# Side-chain changes in a minibinder against a DUF4375 protein

This site on a DUF4375 domain-containing protein from Paenibacillaceae confronts a binder with mixed chemistry. Bulky tryptophan and tyrosine rings lie among charged residues and beside a threonine-bearing loop, so nonpolar surface must be covered without leaving polar groups buried and unpaired.

Target sequence: MSHDTLPLIEDTALITACFQPIILAYKEIQTRGEDFTSGLFQELTPGQQALFAFNVYHTHVIKSQADFYWWSAYFLAQPARWAGLYRALRFFEDRATLPLVEQIESLLRQRNHPGNITTFDISTTDLEQDAELMSDVRPLYAALLEASEITLRGIAAYIRNHTEAFVDLH

Starting 75-residue minibinder: MTEEETKNVLKILRPFFERFLIYDLGYSEEKAKKTRVKDLTEEQKEEYAEYLAENMFFIKDKAILNLADEWVKNN

Predicted structure:
């Protein structure tokens, strides 16, 4: 237990160190009403692009079962974000989280999840009010928690083998 | 924007606020449900506006962005 968690802590610290400059610049650009995607995003390396697209999803969905459900629905309603998530997982050659993203997508589409923000009607209380939905989401979230450790380890390993691609915003 | 589209966008803003209160400000779920934007300090309101800018956006629709700004001002 503790032996297996120590390397993950170091992995998470590395990932955060590479992600933080990107997310801080993104927040500043978005607060100014400017377009991150046509600007700074295009100057990122493919690895930085993948890290950004993955981590803006992952940091939310890992927080709770309700967050996993709601944020997945929210990203699915934004096709560019959802496509970016798949590209990121494929870039890192991830096999742990990618199947779960596919499964939550399938679940949401079976329930006629809206494909855009202006028709978005998913509630954070849906799981409390729908026992069948809860029973479908719960095992996926439990699997996500385990898959997350594997995925983060793989991303950190990629970063360590390609450090030049992650050290500067340029 | 139609009245229906406006209602749908407004459904997003409350969950964003509650998640901000819980995860960024450390509130309990019970306290988050009772808190209104007007209960925050000016610094905390600025942090929430930044949270919204971060999380609402590949949406280039100015009407949606203006609606979020008005919601912050009135809640």
């Amino acid at each position: 237990m503790s032996h297996d968690t120590l390397p993950l802590i170091e992995d998470t610290a590395l990932i955060t160190a590479c992600f933080q400059p990107i997310i801080l610049a993104y927040k500043e650009i978005q607060t100014r009403g400017e377009d991150f995607t046509s600007g700074l995003f295009q100057e990122l390396t493919p690895g930085q692009q993948a890290l950004f697209a993955f981590n803006v999803y992952h940091t939310h969905v890992i927080k709770s079962q309700a967050d996993f459900y709601w944020w997945s629905a929210y990203f699915l309603a934004q096709p560019a974000r959802w496509a970016g998530l798949y590209r990121a997982l494929r870039f890192f050659e991830d096999r742990a989280t990618l199947p779960l993203v596919e499964q939550i997508e399938s679940l949401l589409r079976q329930r006629n999840h809206p494909g855009n923000i202006t028709t978005f009607d998913i509630s954070t209380t849906d799981l409390e009010q729908d026992a069948e939905l809860m029973s479908d989401v719960r095992p996926l979230y439990a699997a996500l928690l385990e898959a997350s450790e594997i995925t983060l380890r793989g991303i950190a390993a990629y970063i360590r083998n390609h450090t030049e691609a992650f050290v500067d915003l340029h | 924007m139609t009245e229906e589209e406006t209602k749908n966008v407004l459904k997003i803003l409350r969950p964003f606020f509650e998640r901000f209160l819980i995860y960024d400000l450390g509130y309990s779920e019970e306290k988050a449900k009772k808190t209104r934007v007007k209960d925050l300090t000016e610094e905390q309101k600025e942090e929430y506006a930044e949270y919204l800018a971060e999380n609402m956006f590949f949406i280039k629709d100015k009407a949606i962005l203006n609606l979020a700004d008005e919601w912050v001002k009135n809640n």

All structures and outcomes described here are computed predictions, and none has been checked by experiment. Each variant is made from, and compared with, the best design so far, called the reference.

## K60E

Binder loop residue K60 only grazes target D35. Reversing its charge is expected to hurt badly. The variant has no reliable bound pose, and repulsion between the new carboxylate and D35 is a plausible cause.

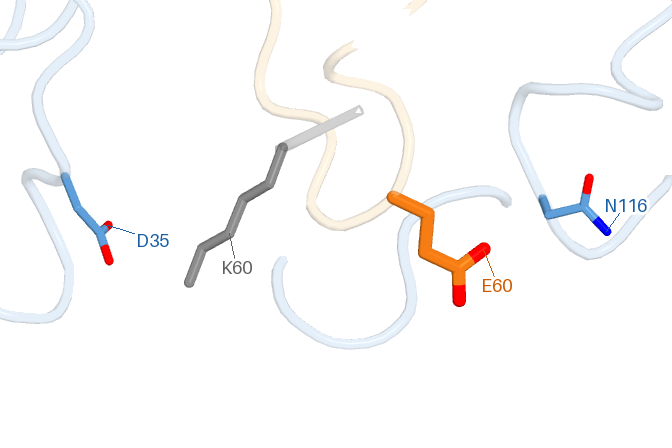
K60E overlaid on the earlier pose near target D35 and N116, with the old side chain gray, the new one orange and target residues blue. Only one of the repeated predictions is pictured each time, with dashes for its possible hydrogen bonds; the description keeps to bonds found in a majority of the models.

## N8R

In the binder's first helix, N8 rests against target T118 and T119 and hydrogen-bonds to the T118 backbone. The arginine variant underperforms in silico and cannot be placed with confidence. In this reference, the interface may depend on the short amide's hydrogen bond.

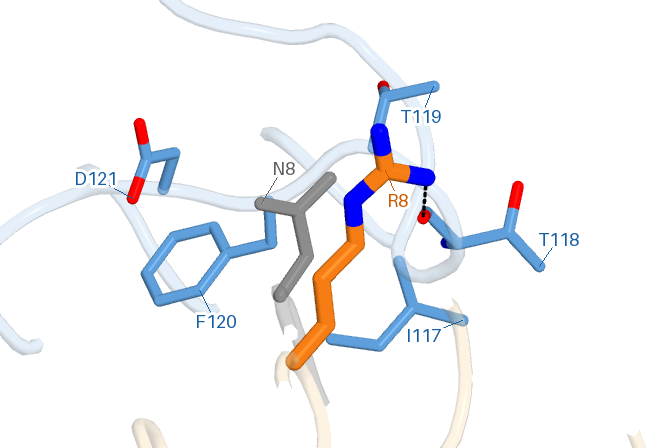
N8R beside the target loop from I117 to D121.

## A53G

A53, in binder helix 3, lightly brushes target Y26, Q30 and T31. Removing its methyl group makes no appreciable difference. G53 forms a backbone hydrogen bond to Y26, and the methyl appears dispensable, but the mutation is not kept.

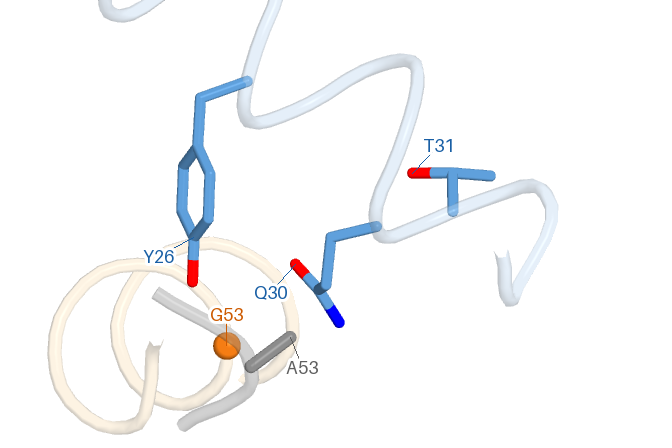
A53G with target Y26, Q30 and T31.

## Y23K

Y23 of binder helix 1 lies against target K63 and D67 and hydrogen-bonds to the latter. With lysine here, the design underperforms by a wide margin in silico, and no dependable pose emerges. Although lysine could in principle pair with D67, it probably sacrifices ring packing and brings like charge close to K63.

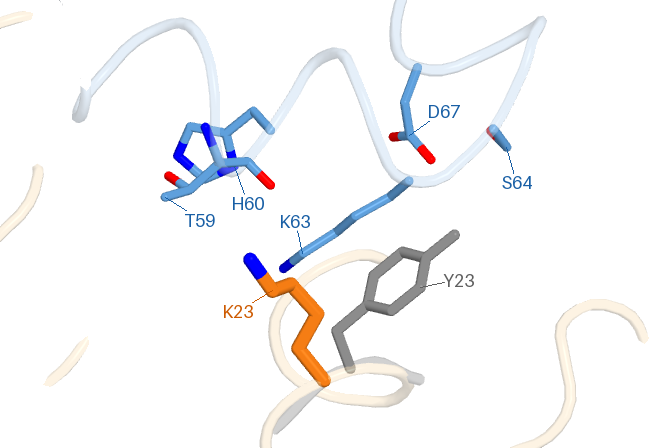
Y23K overlaid on the earlier pose near target H60, K63 and D67.

## N55S

N55, in binder helix 3, hydrogen-bonds to target H60, contacts W71 and bonds through its backbone to Y74. Serine performs about equally and is not adopted. It loses the H60 bond, retains the other two contacts and adds a backbone bond to target R81. Elsewhere, a salt bridge forms between binder D24 and target K63 while that between binder E54 and target K27 breaks, so gains and losses may cancel.

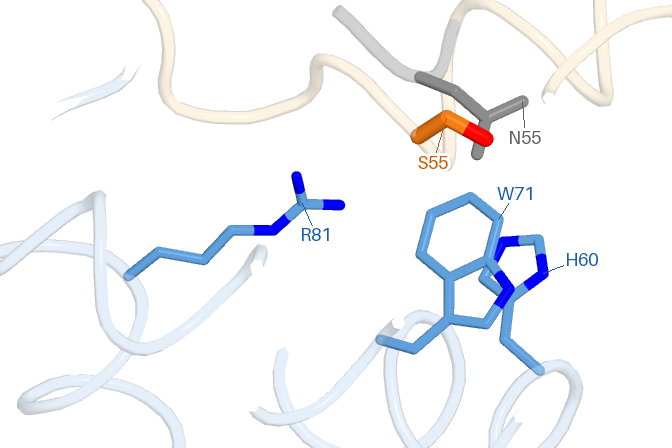
N55S with target H60, W71 and R81.

## F57Q

Binder loop residue F57 makes a backbone hydrogen bond to target Y26. Glutamine is expected to hurt severely, leaving no trustworthy pose. The backbone bond alone does not explain this, since glutamine could also form it.

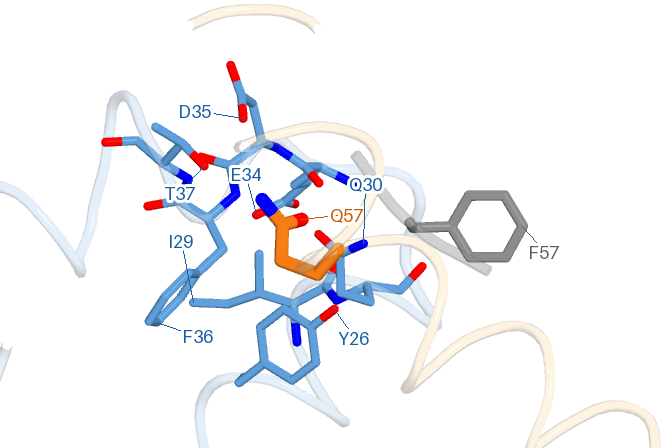
F57Q overlaid on the earlier pose near target Y26, Q30 and F36.

## F57K

Lysine now replaces the same phenylalanine, whose backbone bonds to target Y26. This variant greatly underperforms in silico, again without a credible placement. Two flexible, polar replacements faring alike suggest that the ring supplies hydrophobic bulk or shapes the loop.

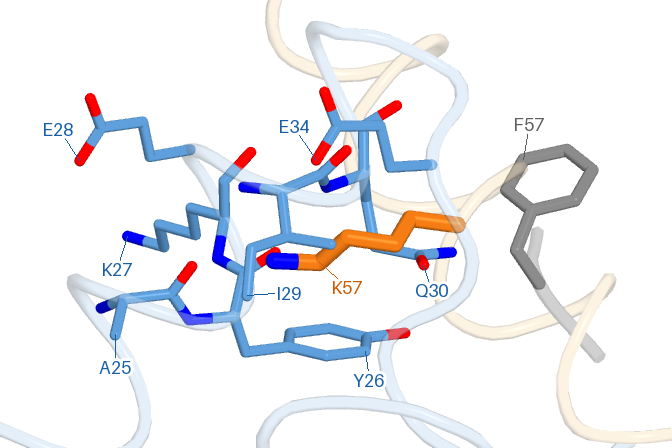
F57K overlaid on the earlier pose near target Y26, K27 and Q30.

## E50A

E50, in binder helix 3, has only marginal contact with target K27. Truncation to alanine is essentially neutral, and the starting design remains the reference. A50 makes no persistent target contact, and binder I59 loses touch with target I117. The carboxylate seems to contribute little here.

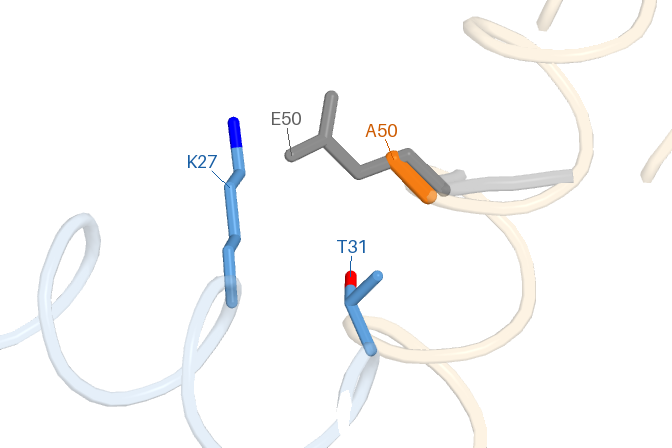
E50A with target K27 and T31.

## F16L

From binder helix 1, F16 meets the target's aromatic cluster of W70, W71 and Y74. Leucine strongly outperforms it in silico, and this variant becomes the reference. L16 sits against W70 and W71, so added contacts do not account for the gain. A smaller, more adaptable hydrophobic side chain may fit among the rings with less strain.

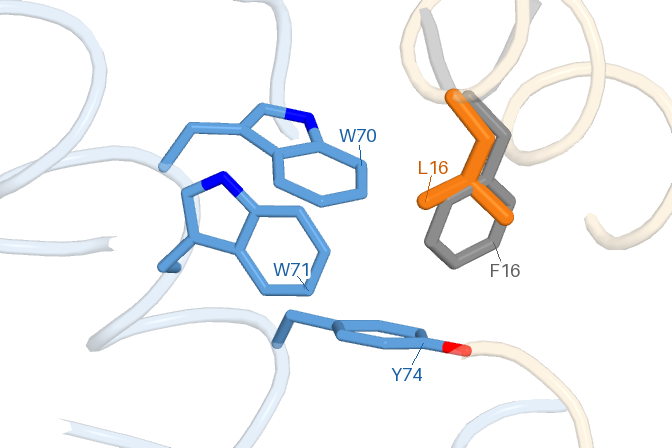
F16L against target W70, W71 and Y74.

## P15T

The adjacent binder residue, P15, touches target W70. Threonine is expected to help greatly, making F16L+P15T the reference. T15 keeps the W70 contact, and binder N8 regains packing against target T118 that was lost with F16L. Proline lacks the amide hydrogen needed for helical hydrogen bonding, so the benefit may come from a more regular first helix.

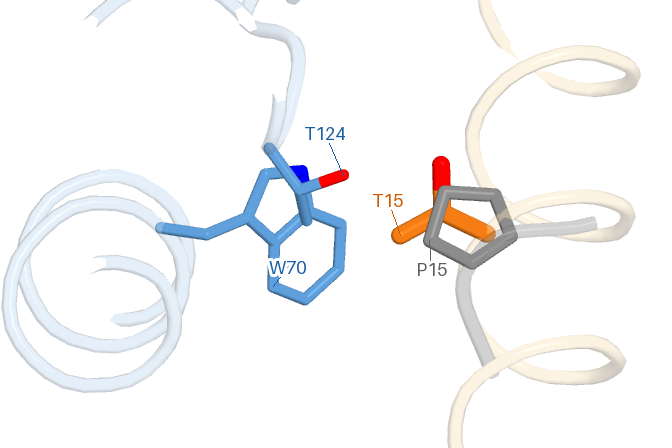
P15T with target W70 and T124.

## N55V

In this reference, binder N55 hydrogen-bonds to target H60, touches W71 and makes backbone bonds to Y74 and R81. The valine variant outperforms it in silico, and F16L+P15T+N55V is carried forward. V55 nestles against H60 and W71 with both backbone bonds intact, while binder E54 now hydrogen-bonds to H60. Binder R19 and A53 also gain contacts with target W71 and Y26, respectively. A compact nonpolar group probably suits these rings, especially when a neighbor satisfies the histidine.

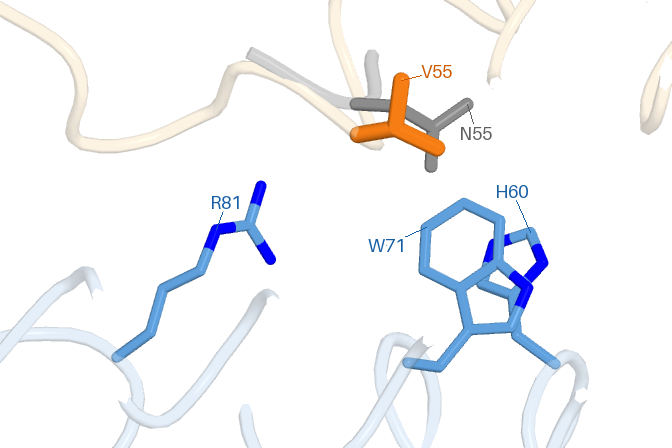
N55V with target H60, W71 and R81.

## E5A

Near the start of binder helix 1, E5 leans on target T118. Alanine leaves the prediction about level, and the reference stands. A5 still reaches T118, suggesting that this contact needs no charge.

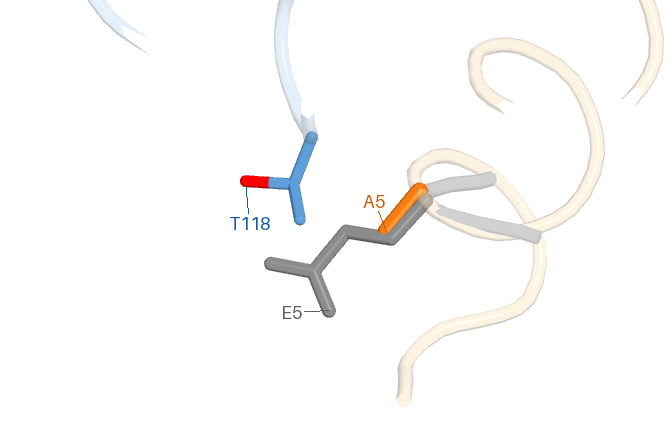
E5A beside target T118.

## N8R revisited

Binder N8 now contacts target T118 and hydrogen-bonds to its backbone. This time arginine roughly matches the reference, though it is not retained. R8 gives up both interactions and lies against target T119. Given the earlier penalty, the intervening mutations may have made the interface less reliant on this hydrogen bond.

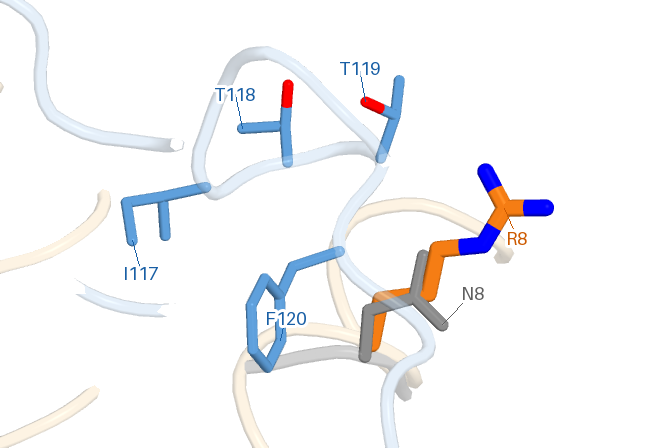
N8R beside the target loop from I117 to F120.

## F58T

Binder loop residue F58 rests on target T37, A80 and R81. Threonine is expected neither to help nor to hurt, so phenylalanine stays. T58 preserves the A80 and R81 contacts and hydrogen-bonds to target Q78, which may offset the lost packing at T37.

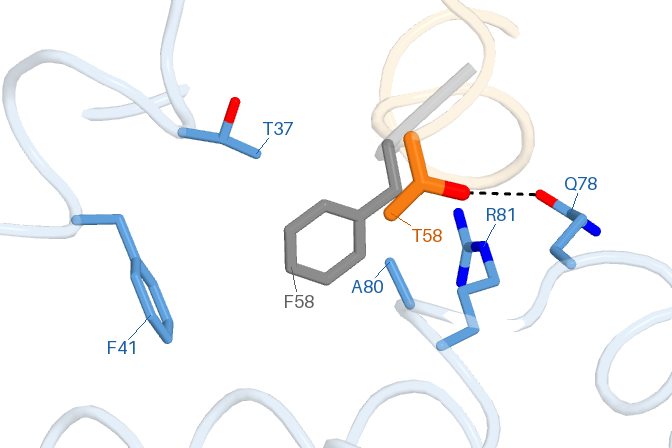
F58T with target T37, Q78, A80 and R81.

## V55L

Binder V55 contacts target H60 and W71, with backbone bonds to Y74 and R81. Enlarging it to leucine is expected to hurt, and valine is kept. L55 makes the same contacts, but binder E54 loses its bond to target H60, and binder K60 its packing against target T37. The longer side chain may push its neighbors out of position.

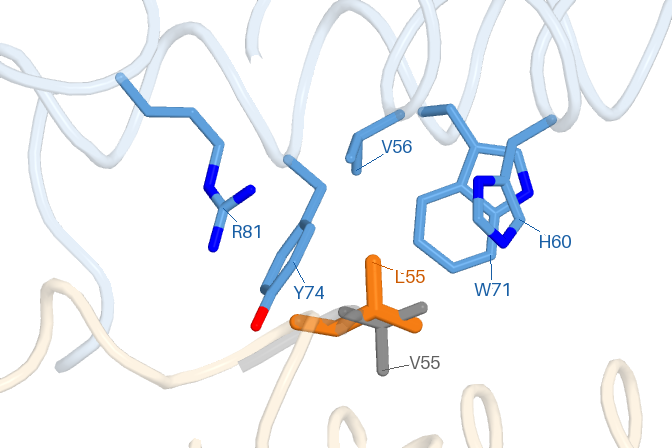
V55L with target V56, H60, W71, Y74 and R81.

## E5R

Arginine reverses the charge of binder E5, which touches target T118. The outcome is on a par with the reference, which is unchanged. R5 keeps the contact and adds a hydrogen bond to T118, perhaps one too exposed to water to matter.

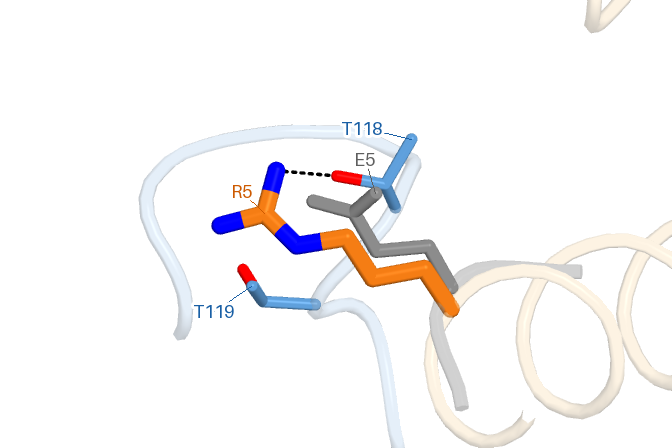
E5R with target T118 and T119.

## The resulting design and the site's preferences

The best design is F16L+P15T+N55V, which far outperforms the starting minibinder in silico and has a confidently predicted interface.

Final sequence: MTEEETKNVLKILRTLFERFLIYDLGYSEEKAKKTRVKDLTEEQKEEYAEYLAEVMFFIKDKAILNLADEWVKNN

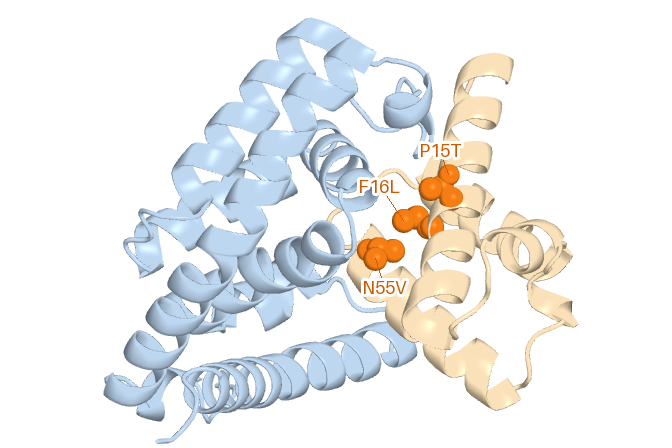
The final complex, with the target pale blue, the binder pale orange and the side chains of F16L+P15T+N55V as orange spheres.

The predictions favor covering target W70, W71 and Y74 with aliphatic side chains of moderate size. On the binder, these are the unvaried I12, leucine in preference to phenylalanine at 16, and valine in preference to asparagine or the larger leucine at 55. Threonine is favored over proline at helical position 15.

Around this core, the models favor keeping two binder aromatics: Y23, which joins binder R19 in engaging target D67, and F57, which in the final complex lies against target Y26, F36, F52 and R81. Binder positions 5, 50, 53 and 58 tolerate the replacements examined, whereas position 8 accepts arginine only in the improved background. The changes predicted to be most worth avoiding are lysine at 23, glutamine or lysine at 57, and a negative charge at binder position 60, near target D35.